The target is a bacterial DUF433 domain-containing protein, possibly just one domain of it.

Target sequence: MPTVQRSIRIQEKTFREIEQIVRESGKEFSAVTNELLEEAVRMQRCSGIVFSEGTAGRRARIAGTGIEVWEVIGAYKSVNKDFNRLQKAYHWLTGQQLRSAVGYYRAYPEEIDRLIKQNEELTREDVHKRYPFLVRGSR

Starting nanobody (both chains are numbered sequentially, without an antibody scheme): QVQLQESGGGLVQAGGSLRLSCAASGSISSAYHATWYRQAPGKQREWVATMLRSGRTFYASSVEGRFTLSRDNAKNTVYLQMNSLKPEDTAVYYCNLFVSGRQYWGQGTQVTVSS

Predicted complex (target, then binder):
Amino acid sequence: MPTVQRSIRIQEKTFREIEQIVRESGKEFSAVTNELLEEAVRMQRCSGIVFSEGTAGRRARIAGTGIEVWEVIGAYKSVNKDFNRLQKAYHWLTGQQLRSAVGYYRAYPEEIDRLIKQNEELTREDVHKRYPFLVRGSR
Amino acid sequence: QVQLQESGGGLVQAGGSLRLSCAASGSISSAYHATWYRQAPGKQREWVATMLRSGRTFYASSVEGRFTLSRDNAKNTVYLQMNSLKPEDTAVYYCNLFVSGRQYWGQGTQVTVSS
Repeated sequence: MPTVQRSIRIQEKTFREIEQIVRESGKEFSAVTNELLEEAVRMQRCSGIVFSEGTAGRRARIAGTGIEVWEVIGAYKSVNKDFNRLQKAYHWLTGQQLRSAVGYYRAYPEEIDRLIKQNEELTREDVHKRYPFLVRGSR
Repeated sequence: QVQLQESGGGLVQAGGSLRLSCAASGSISSAYHATWYRQAPGKQREWVATMLRSGRTFYASSVEGRFTLSRDNAKNTVYLQMNSLKPEDTAVYYCNLFVSGRQYWGQGTQVTVSS
């Protein structure tokens, strides 16, 4: 991905907080700073979304829930993008929480579609390993 | 297509414990979530607890701290551990899986808590 170079002054307290993240993550300062800037921009555009570390890297999640956006959007697609059906399936979540995930998907569809596809491929492969006879001629 | 079988219900004294099981004919790891509901006679069905594919759990306030969800993917089973049971927990407990846009239900298991 192309990058541009610009110089900025960072307040000393903020700089030291970034350095702590660098030490904890083992990533380079520029990598951590780019992640933080990108996530901040995305959170400004997409209310109700936060980013946190997962087993496969940092991913968008519905704030306050821990639910990854791709997971909800996979379910949303499975009900033919019928929001009322999605809401019934996730009735313990608010409509605003679910709309936050949908709004993020509208802004970053390629990211979310890739994650859904990756998860479907892993799930299909797990079924093959566990139940090889079920995939012969089944729907 | 997915068949569910609940078990582990029964009669128990207040303060006691039960563990409900929900065994599935298909992989529970492919479900978006697994949910327990309950219905007492003459009342509406009540949400109890949900586990997401990630393992994240949510509980109704009436059971939080007393009930715990877990699962065993190798046995294709979701468990509901119910501790400190109260007479108001008396109900038929139903397991539900949300898979590929469809919800699948078991037939229910009776839990009766005597005072």

Every structure and binding effect here is a computed, presumably reasonable guess rather than a measurement.

Q: What happens when the nanobody takes valine in place of Leu52 in CDR2 and glutamine in place of Ser100 in CDR3?

A: The step is predicted to improve binding greatly, and it becomes the baseline, the best design so far. Valine keeps leucine's contact with target Ile67, and position 100 still only grazes target Ser78. Nearby, binder Arg53 now rests on target Trp70 and binder Ser54 hydrogen-bonds to target Glu71. The smaller valine may let CDR2 settle closer, though neither edit is tested alone.

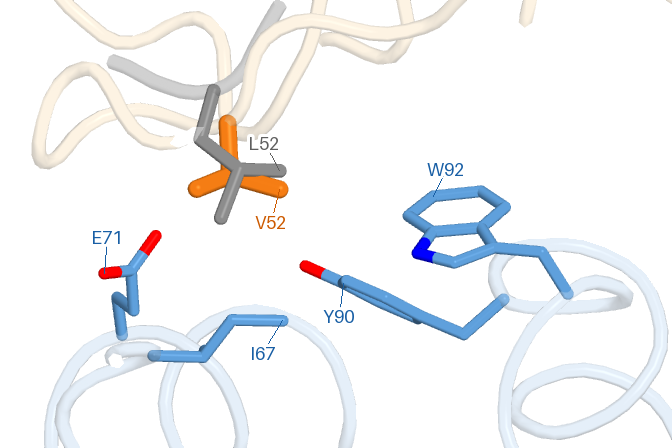
Valine in place of Leu52 near target Ile67, Glu71 and Trp92, with the old side chain gray, the new one orange and target residues blue. Only one of the repeated predictions is pictured each time, with dashes for its possible hydrogen bonds; only those that persist from model to model count as bonds in the text.

Q: What about glutamate in place of Tyr32 (CDR1), histidine in place of Thr50 (CDR2), and, in CDR3, arginine in place of Phe98 and threonine in place of Gly101?

A: The result is far inferior by the score, with no reliable docking. In the baseline, the two aromatic rings cover target Gly74, Ala75, Val79 and Ala89, Thr50 meets target Trp92, and Gly101's backbone bonds to target Ser78 and Arg85. Charges probably suit that nonpolar patch poorly, but any of the edits could be responsible.

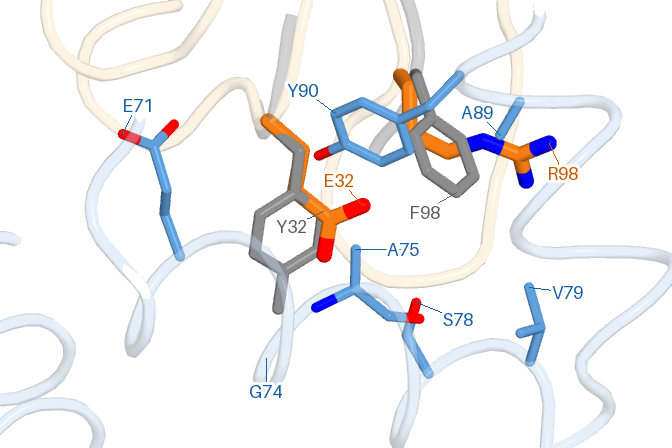
Arginine in place of Phe98 and glutamate in place of Tyr32, overlaid on the earlier pose near target Gly74, Ala75, Val79 and Ala89.

Q: How does leucine in place of His33, in CDR1, fare?

A: It is predicted to be very harmful, leaving no trustworthy pose. Histidine lies against target Tyr90 and Trp92 and hydrogen-bonds to the backbone of target Ala89. Leucine cannot make that bond, which this baseline may depend on.

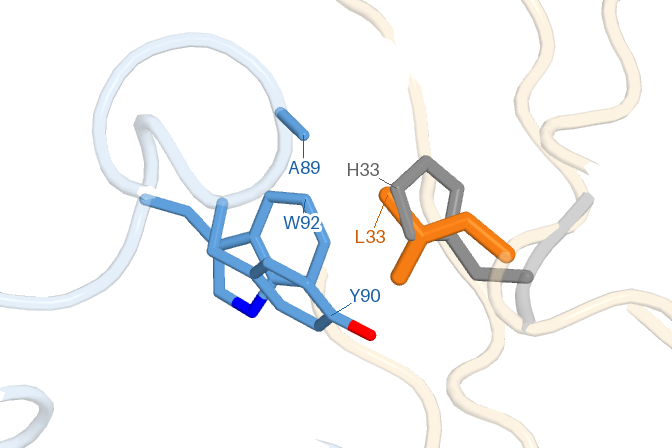
Leucine in place of His33, overlaid on the earlier pose beside target Ala89, Tyr90 and Trp92.

Q: What does tyrosine in place of Phe58, in CDR2, do?

A: It is predicted to be harmless but no real help, so it is not kept. The ring stays on target Thr65 and Trp92, leaves target Ile67 and adds a hydrogen bond to Thr65's backbone. Other bonds form while those from CDR2 to target Glu71 disappear, suggesting an even trade.

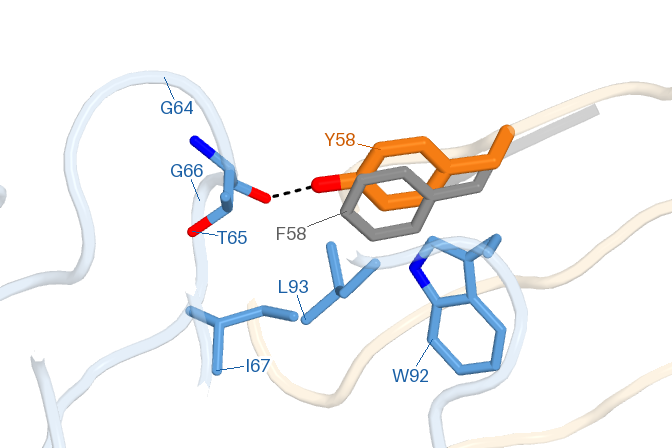
Tyrosine in place of Phe58 beside target Thr65, Ile67 and Trp92.

Q: How does CDR1 do with methionine in place of Ser29 and leucine in place of His33?

A: The pair is predicted to impair binding severely. The nanobody docks differently: position 29 moves from the edge of target Thr123 to target Trp92, while position 33 leaves target Ala89, Tyr90 and Trp92 for Tyr131, Phe133 and Leu134. Methionine evidently does not make up for losing histidine here.

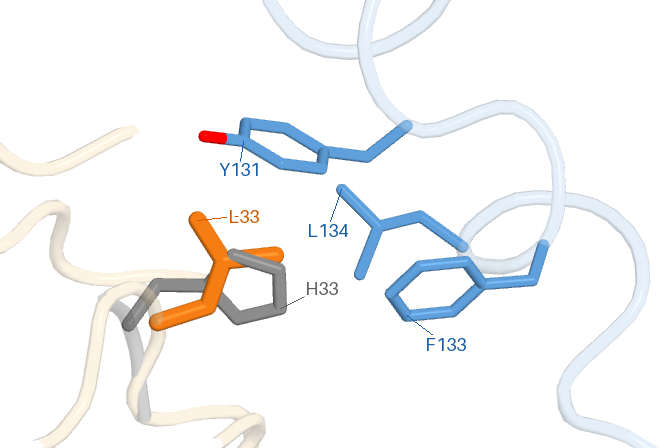
Leucine in place of His33 near target Tyr131, Phe133 and Leu134, with the old binder laid onto the new pose.

Q: What follows from serine in place of Arg56 and tyrosine in place of Phe58, both in CDR2?

A: This step is inferior by the score. Serine retains arginine's contact with target Gly66, and binder positions 54, 56 and 58 all gain hydrogen bonds to that glycine's backbone. The ring at 58 loses touch with target Thr65, but the contacts do not clearly explain the decline.

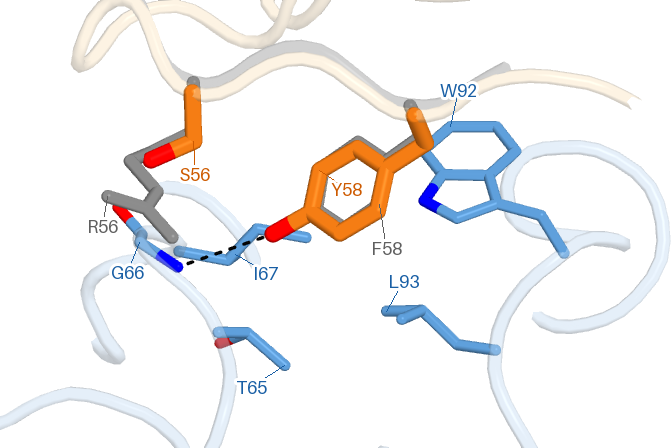
Serine in place of Arg56 and tyrosine in place of Phe58 near target Thr65, Gly66 and Trp92.

Q: What about methionine in place of Ala34 in CDR1, with glutamine in place of Arg53 in CDR2?

A: These edits are predicted to be helpful, and both join the baseline. Position 34 makes no lasting target contact before or after. Glutamine gives up arginine's hydrogen bond to target Thr123, keeps the Trp70 contact and the backbone bond to Glu71, and now also rests against Glu71. Binder Ser54 gains a backbone bond to that glutamate, while binder Tyr32 loses its bond to target Gly74. A snugger CDR2 or better internal packing by methionine could explain the gain.

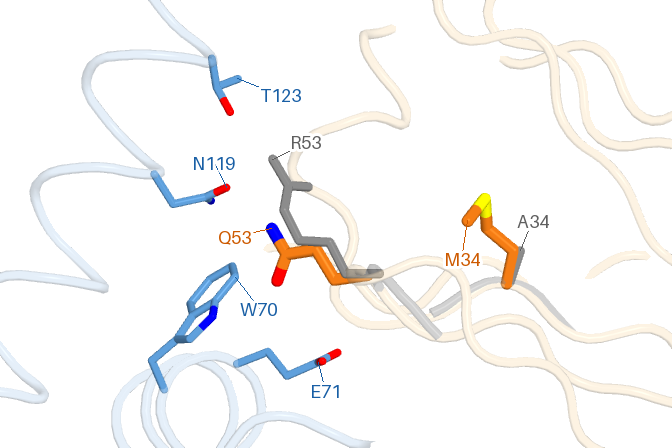
Glutamine in place of Arg53 and methionine in place of Ala34, with target Trp70, Glu71 and Thr123.

Q: How does CDR2 respond to phenylalanine in place of Arg56 and tyrosine in place of Phe58?

A: A large loss of binding is predicted. Phenylalanine lies on target Gly66 but cannot replace arginine's hydrogen bond to the backbone of target Thr65. Tyrosine bonds to Gly66's backbone, while binder Gln53 and Ser54 lose some of their hold on target Glu71. Since tyrosine alone was neutral earlier, the ring at 56 is the likelier cause.

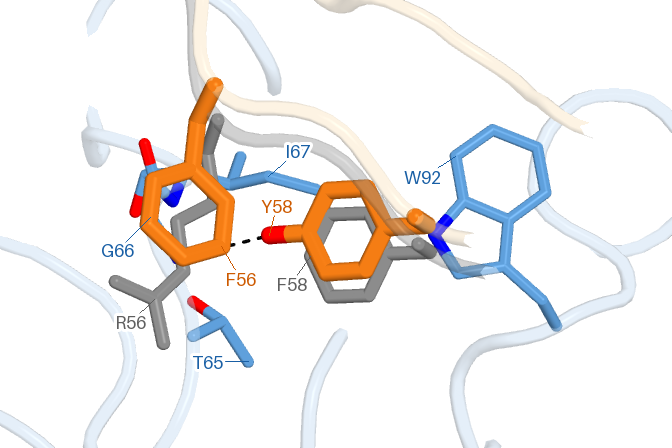
Phenylalanine in place of Arg56 and tyrosine in place of Phe58 near target Thr65, Gly66 and Ile67.

Q: What comes of isoleucine in place of Tyr32 and histidine in place of Phe58?

A: By the score this is far inferior, and no convincing complex forms. Tyr32 had covered target Gly74, Ala75 and Ser78, and Phe58 target Thr65, Ile67 and Trp92. Branched isoleucine and the smaller, more polar histidine may both be poor substitutes for those broad rings.

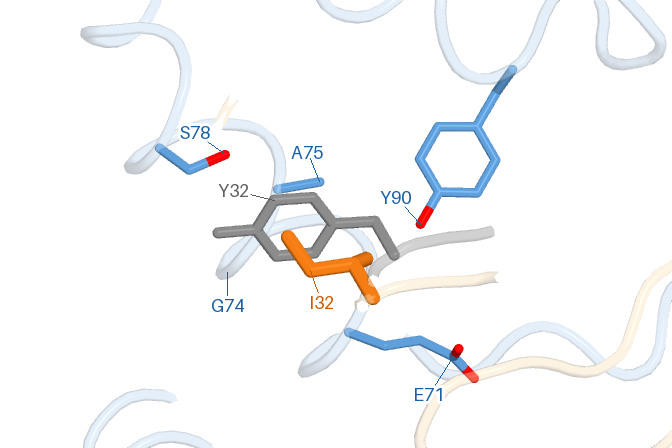
Isoleucine in place of Tyr32 near target Gly74, Ala75 and Ser78.

Q: What if the nanobody combines methionine in place of Ser29, leucine in place of His33, tyrosine in place of Phe58 and, in CDR3, phenylalanine in place of Gln103?

A: Together they are predicted to improve binding, and all four are carried forward. Methionine packs against target Leu122 and Asp126, where serine made little contact. Leucine trades histidine's hydrogen bond for nonpolar contact with target Ala89, still touching Tyr90 and Trp92. Phenylalanine also covers Ala89, which glutamine only brushed. Tyrosine bonds to target Thr65's backbone, and binder Ser27 gains a bond to target Asp126.

Leu33 was harmful in earlier steps, so its effect depends on context. Phe103 may complete a hydrophobic cluster around target Ala89, but the baseline has changed too, and no single edit can take the credit.

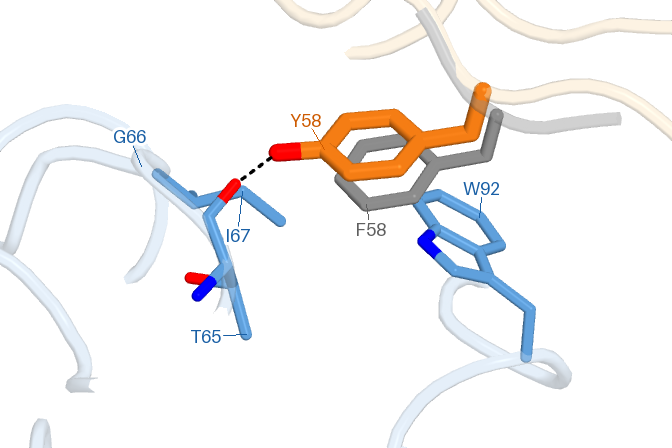
Tyrosine in place of Phe58 against target Thr65, Ile67 and Trp92.

Q: What happens on restoring leucine in place of Val52 and phenylalanine in place of Tyr58?

A: Predicted binding hardly changes, and the baseline stands. Leucine touches the same target residues as valine, Ile67, Glu71 and Trp92, and phenylalanine swaps the hydrogen bond to target Thr65 for packing. Both positions appear to tolerate close relatives, which cautions against crediting valine alone for the first step.

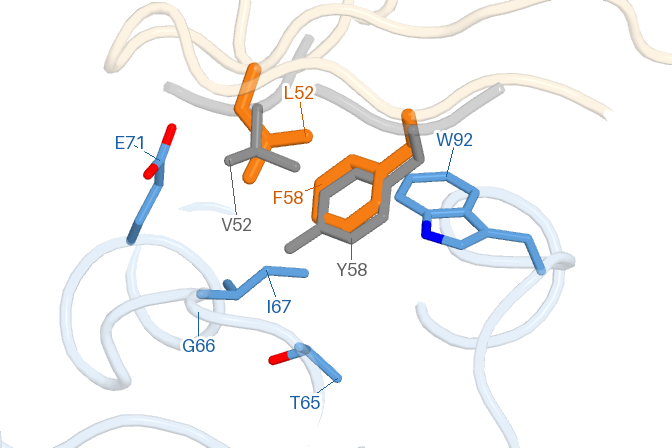
Phenylalanine in place of Tyr58 and leucine in place of Val52 near target Thr65, Ile67, Glu71 and Trp92.

Q: How about phenylalanine in place of Arg56 with tryptophan in place of Tyr58?

A: The step is predicted to be harmful. Both hydrogen bonds to target Thr65's backbone vanish. Phenylalanine still touches target Gly66, while tryptophan contacts target Thr65 and Trp92 but not Ile67. Two bulky rings may fit poorly along this target loop.

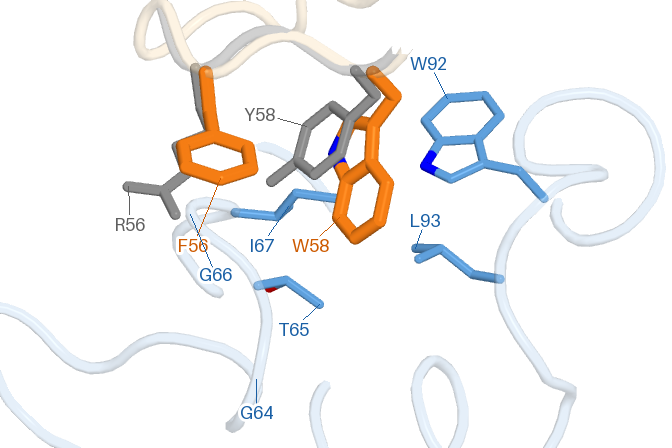
Tryptophan in place of Tyr58 and phenylalanine in place of Arg56 near target Thr65, Gly66, Ile67 and Trp92.

Q: What is the effect of phenylalanine in place of Tyr32 and lysine in place of Gly101?

A: The edits are predicted to impair binding. Phenylalanine preserves the packing on target Gly74, Ala75 and Ser78 but lacks the hydroxyl that bonded to Gly74's backbone. Lysine keeps glycine's backbone bonds to target Ser78 and Arg85 and leans on Ser78. The cost may lie in the missing hydroxyl or in the loss of glycine's flexibility.

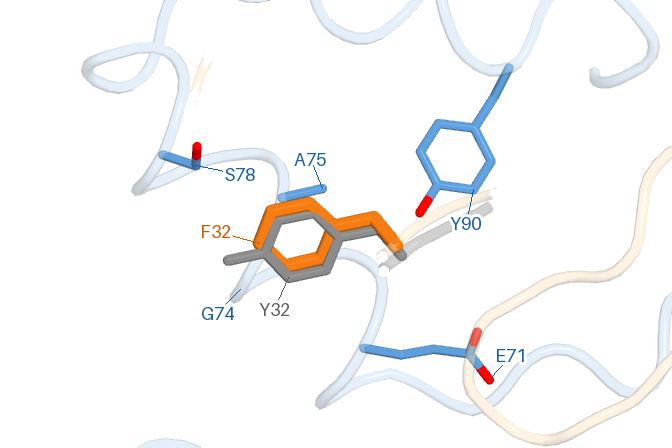
Phenylalanine in place of Tyr32 beside target Gly74, Ala75 and Ser78.

Q: What do aspartate in place of Ser27 and proline in place of Tyr32 do to CDR1?

A: They are predicted to be very harmful. Neither new residue holds a stable target contact, and binder Met29 comes away from target Leu122 and Asp126. Aspartate would plausibly repel Asp126, serine's former hydrogen-bond partner, while proline removes the aromatic ring and constrains the loop.

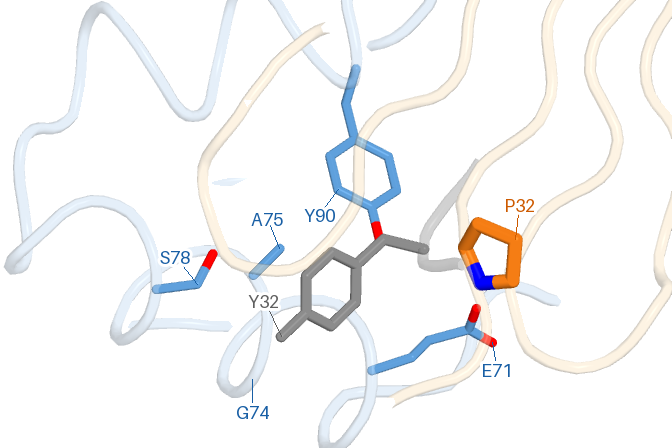
Proline in place of Tyr32 near target Gly74, Ala75 and Ser78.

Q: How do asparagine in place of Ser54, in CDR2, and alanine in place of Gly101 compare?

A: They score as far inferior. Asparagine still hydrogen-bonds to target Glu71 and reaches target Gly66's backbone, but serine's backbone bond to Glu71 and its contact with target Glu68 are gone. Alanine touches target Val79 and keeps the bond to Arg85, losing the one to Ser78. Either site may have little room for a larger residue.

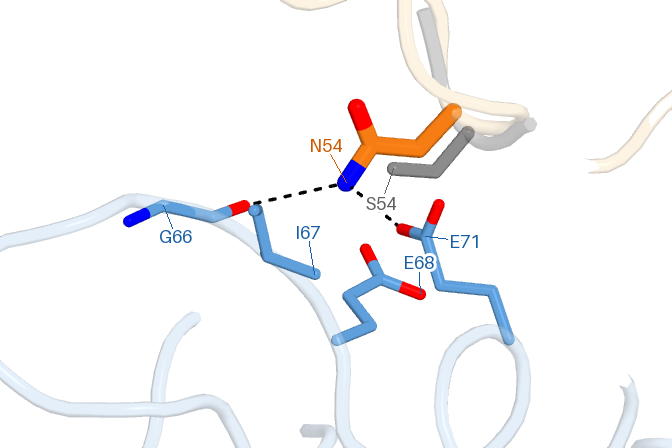
Asparagine in place of Ser54 among target Gly66, Glu68 and Glu71.

Q: What about aspartate in place of Tyr32 and leucine in place of Val52?

A: This is predicted to impair binding sharply. Aspartate only skims target Ser78, abandoning tyrosine's contacts with target Gly74 and Ala75. Leucine stays on target Ile67 and Trp92 but leaves Glu71. Because leucine was tolerated earlier, replacing the ring with a short, charged group is the more likely cause.

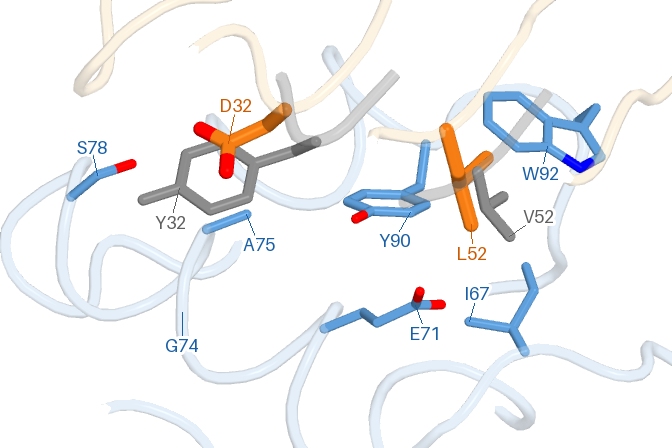
Aspartate in place of Tyr32 and leucine in place of Val52 near target Ile67, Gly74, Ser78 and Trp92.

Q: What does leucine in place of Ser27 do by itself?

A: It is predicted to be very harmful, and the docking becomes uncertain. Leucine cannot reproduce serine's hydrogen bond to target Asp126. That bond also disappeared harmlessly when Leu52 and Phe58 were restored, so leucine's bulk or its effect on CDR1's shape probably matters too.

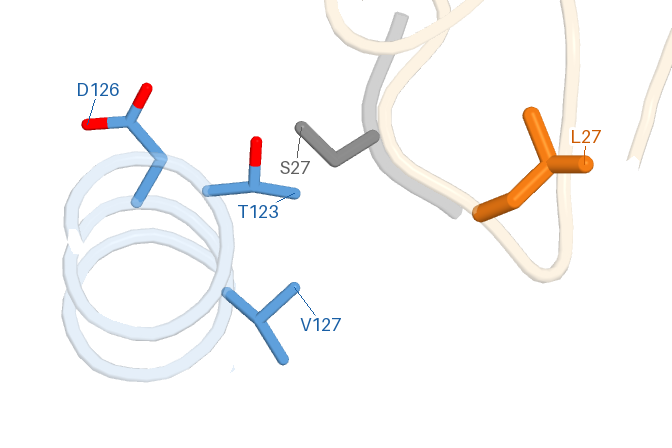
Leucine in place of Ser27 near target Thr123, Asp126 and Val127.

Q: And serine in place of Arg56 by itself?

A: The edit is superior by the score and is kept. Serine retains the contact with target Gly66 and gives up arginine's bond to target Thr65. Binder Tyr58 moves its hydrogen bond from Thr65's backbone to Gly66's, where binder Ser54 also bonds. A small residue may let the loops fit more closely here. Yet Ser56 with Tyr58 scored worse on an earlier baseline despite similar bonds, so the benefit seems to depend on the intervening edits.

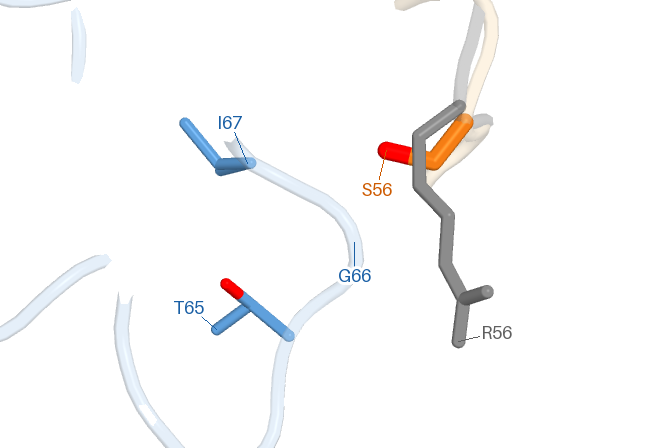
Serine in place of Arg56 beside target Thr65, Gly66 and Ile67.

That design is the best overall, and it is predicted to bind far better than the start, with a confidently modelled interface. It carries Met29, Leu33, Met34, Val52, Gln53, Ser54 unchanged, Ser56, Tyr58, Gln100 and Phe103.

Final sequence: QVQLQESGGGLVQAGGSLRLSCAASGSIMSAYLMTWYRQAPGKQREWVATMVQSGSTYYASSVEGRFTLSRDNAKNTVYLQMNSLKPEDTAVYYCNLFVQGRFYWGQGTQVTVSS

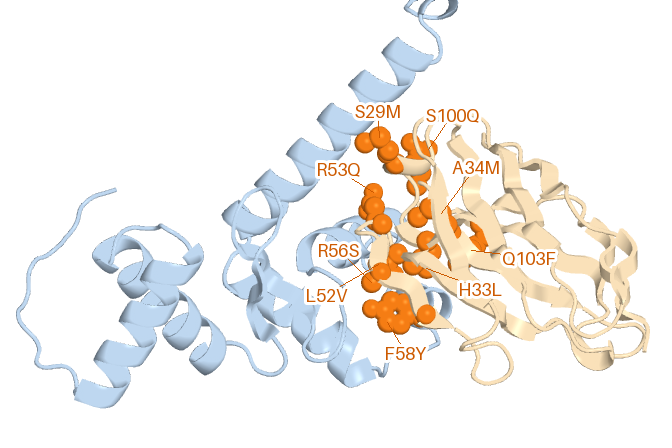
The final complex, with the target pale blue, the binder pale orange and side chains that differ from the start as orange spheres.

The predictions favor nonpolar cover for target Ile67, Ala89, Tyr90 and Trp92. The binder supplies it with valine or leucine at 52, tyrosine or phenylalanine at 58, framework Trp47, and the group of Leu33, Phe98 and Phe103. Leu33 is favored only alongside its accompanying edits. Binder Tyr32 suits the shallow surface at target Gly74, Ala75 and Ser78, and every step replacing it scored worse, though always with other edits present.

Around that core, the predictions favor small residues that permit hydrogen bonding: binder Ser27 by target Asp126, Ser54 by target Glu71, and Gly101 by target Ser78 and Arg85. In the final setting, they also favor Ser56 by target Gly66, with Gln53 against target Trp70 and Met29 against target Leu122. They argue against charged residues at binder position 32, leucine or aspartate at 27, phenylalanine at 56, and assuming that an extra hydrogen bond will bring an improvement.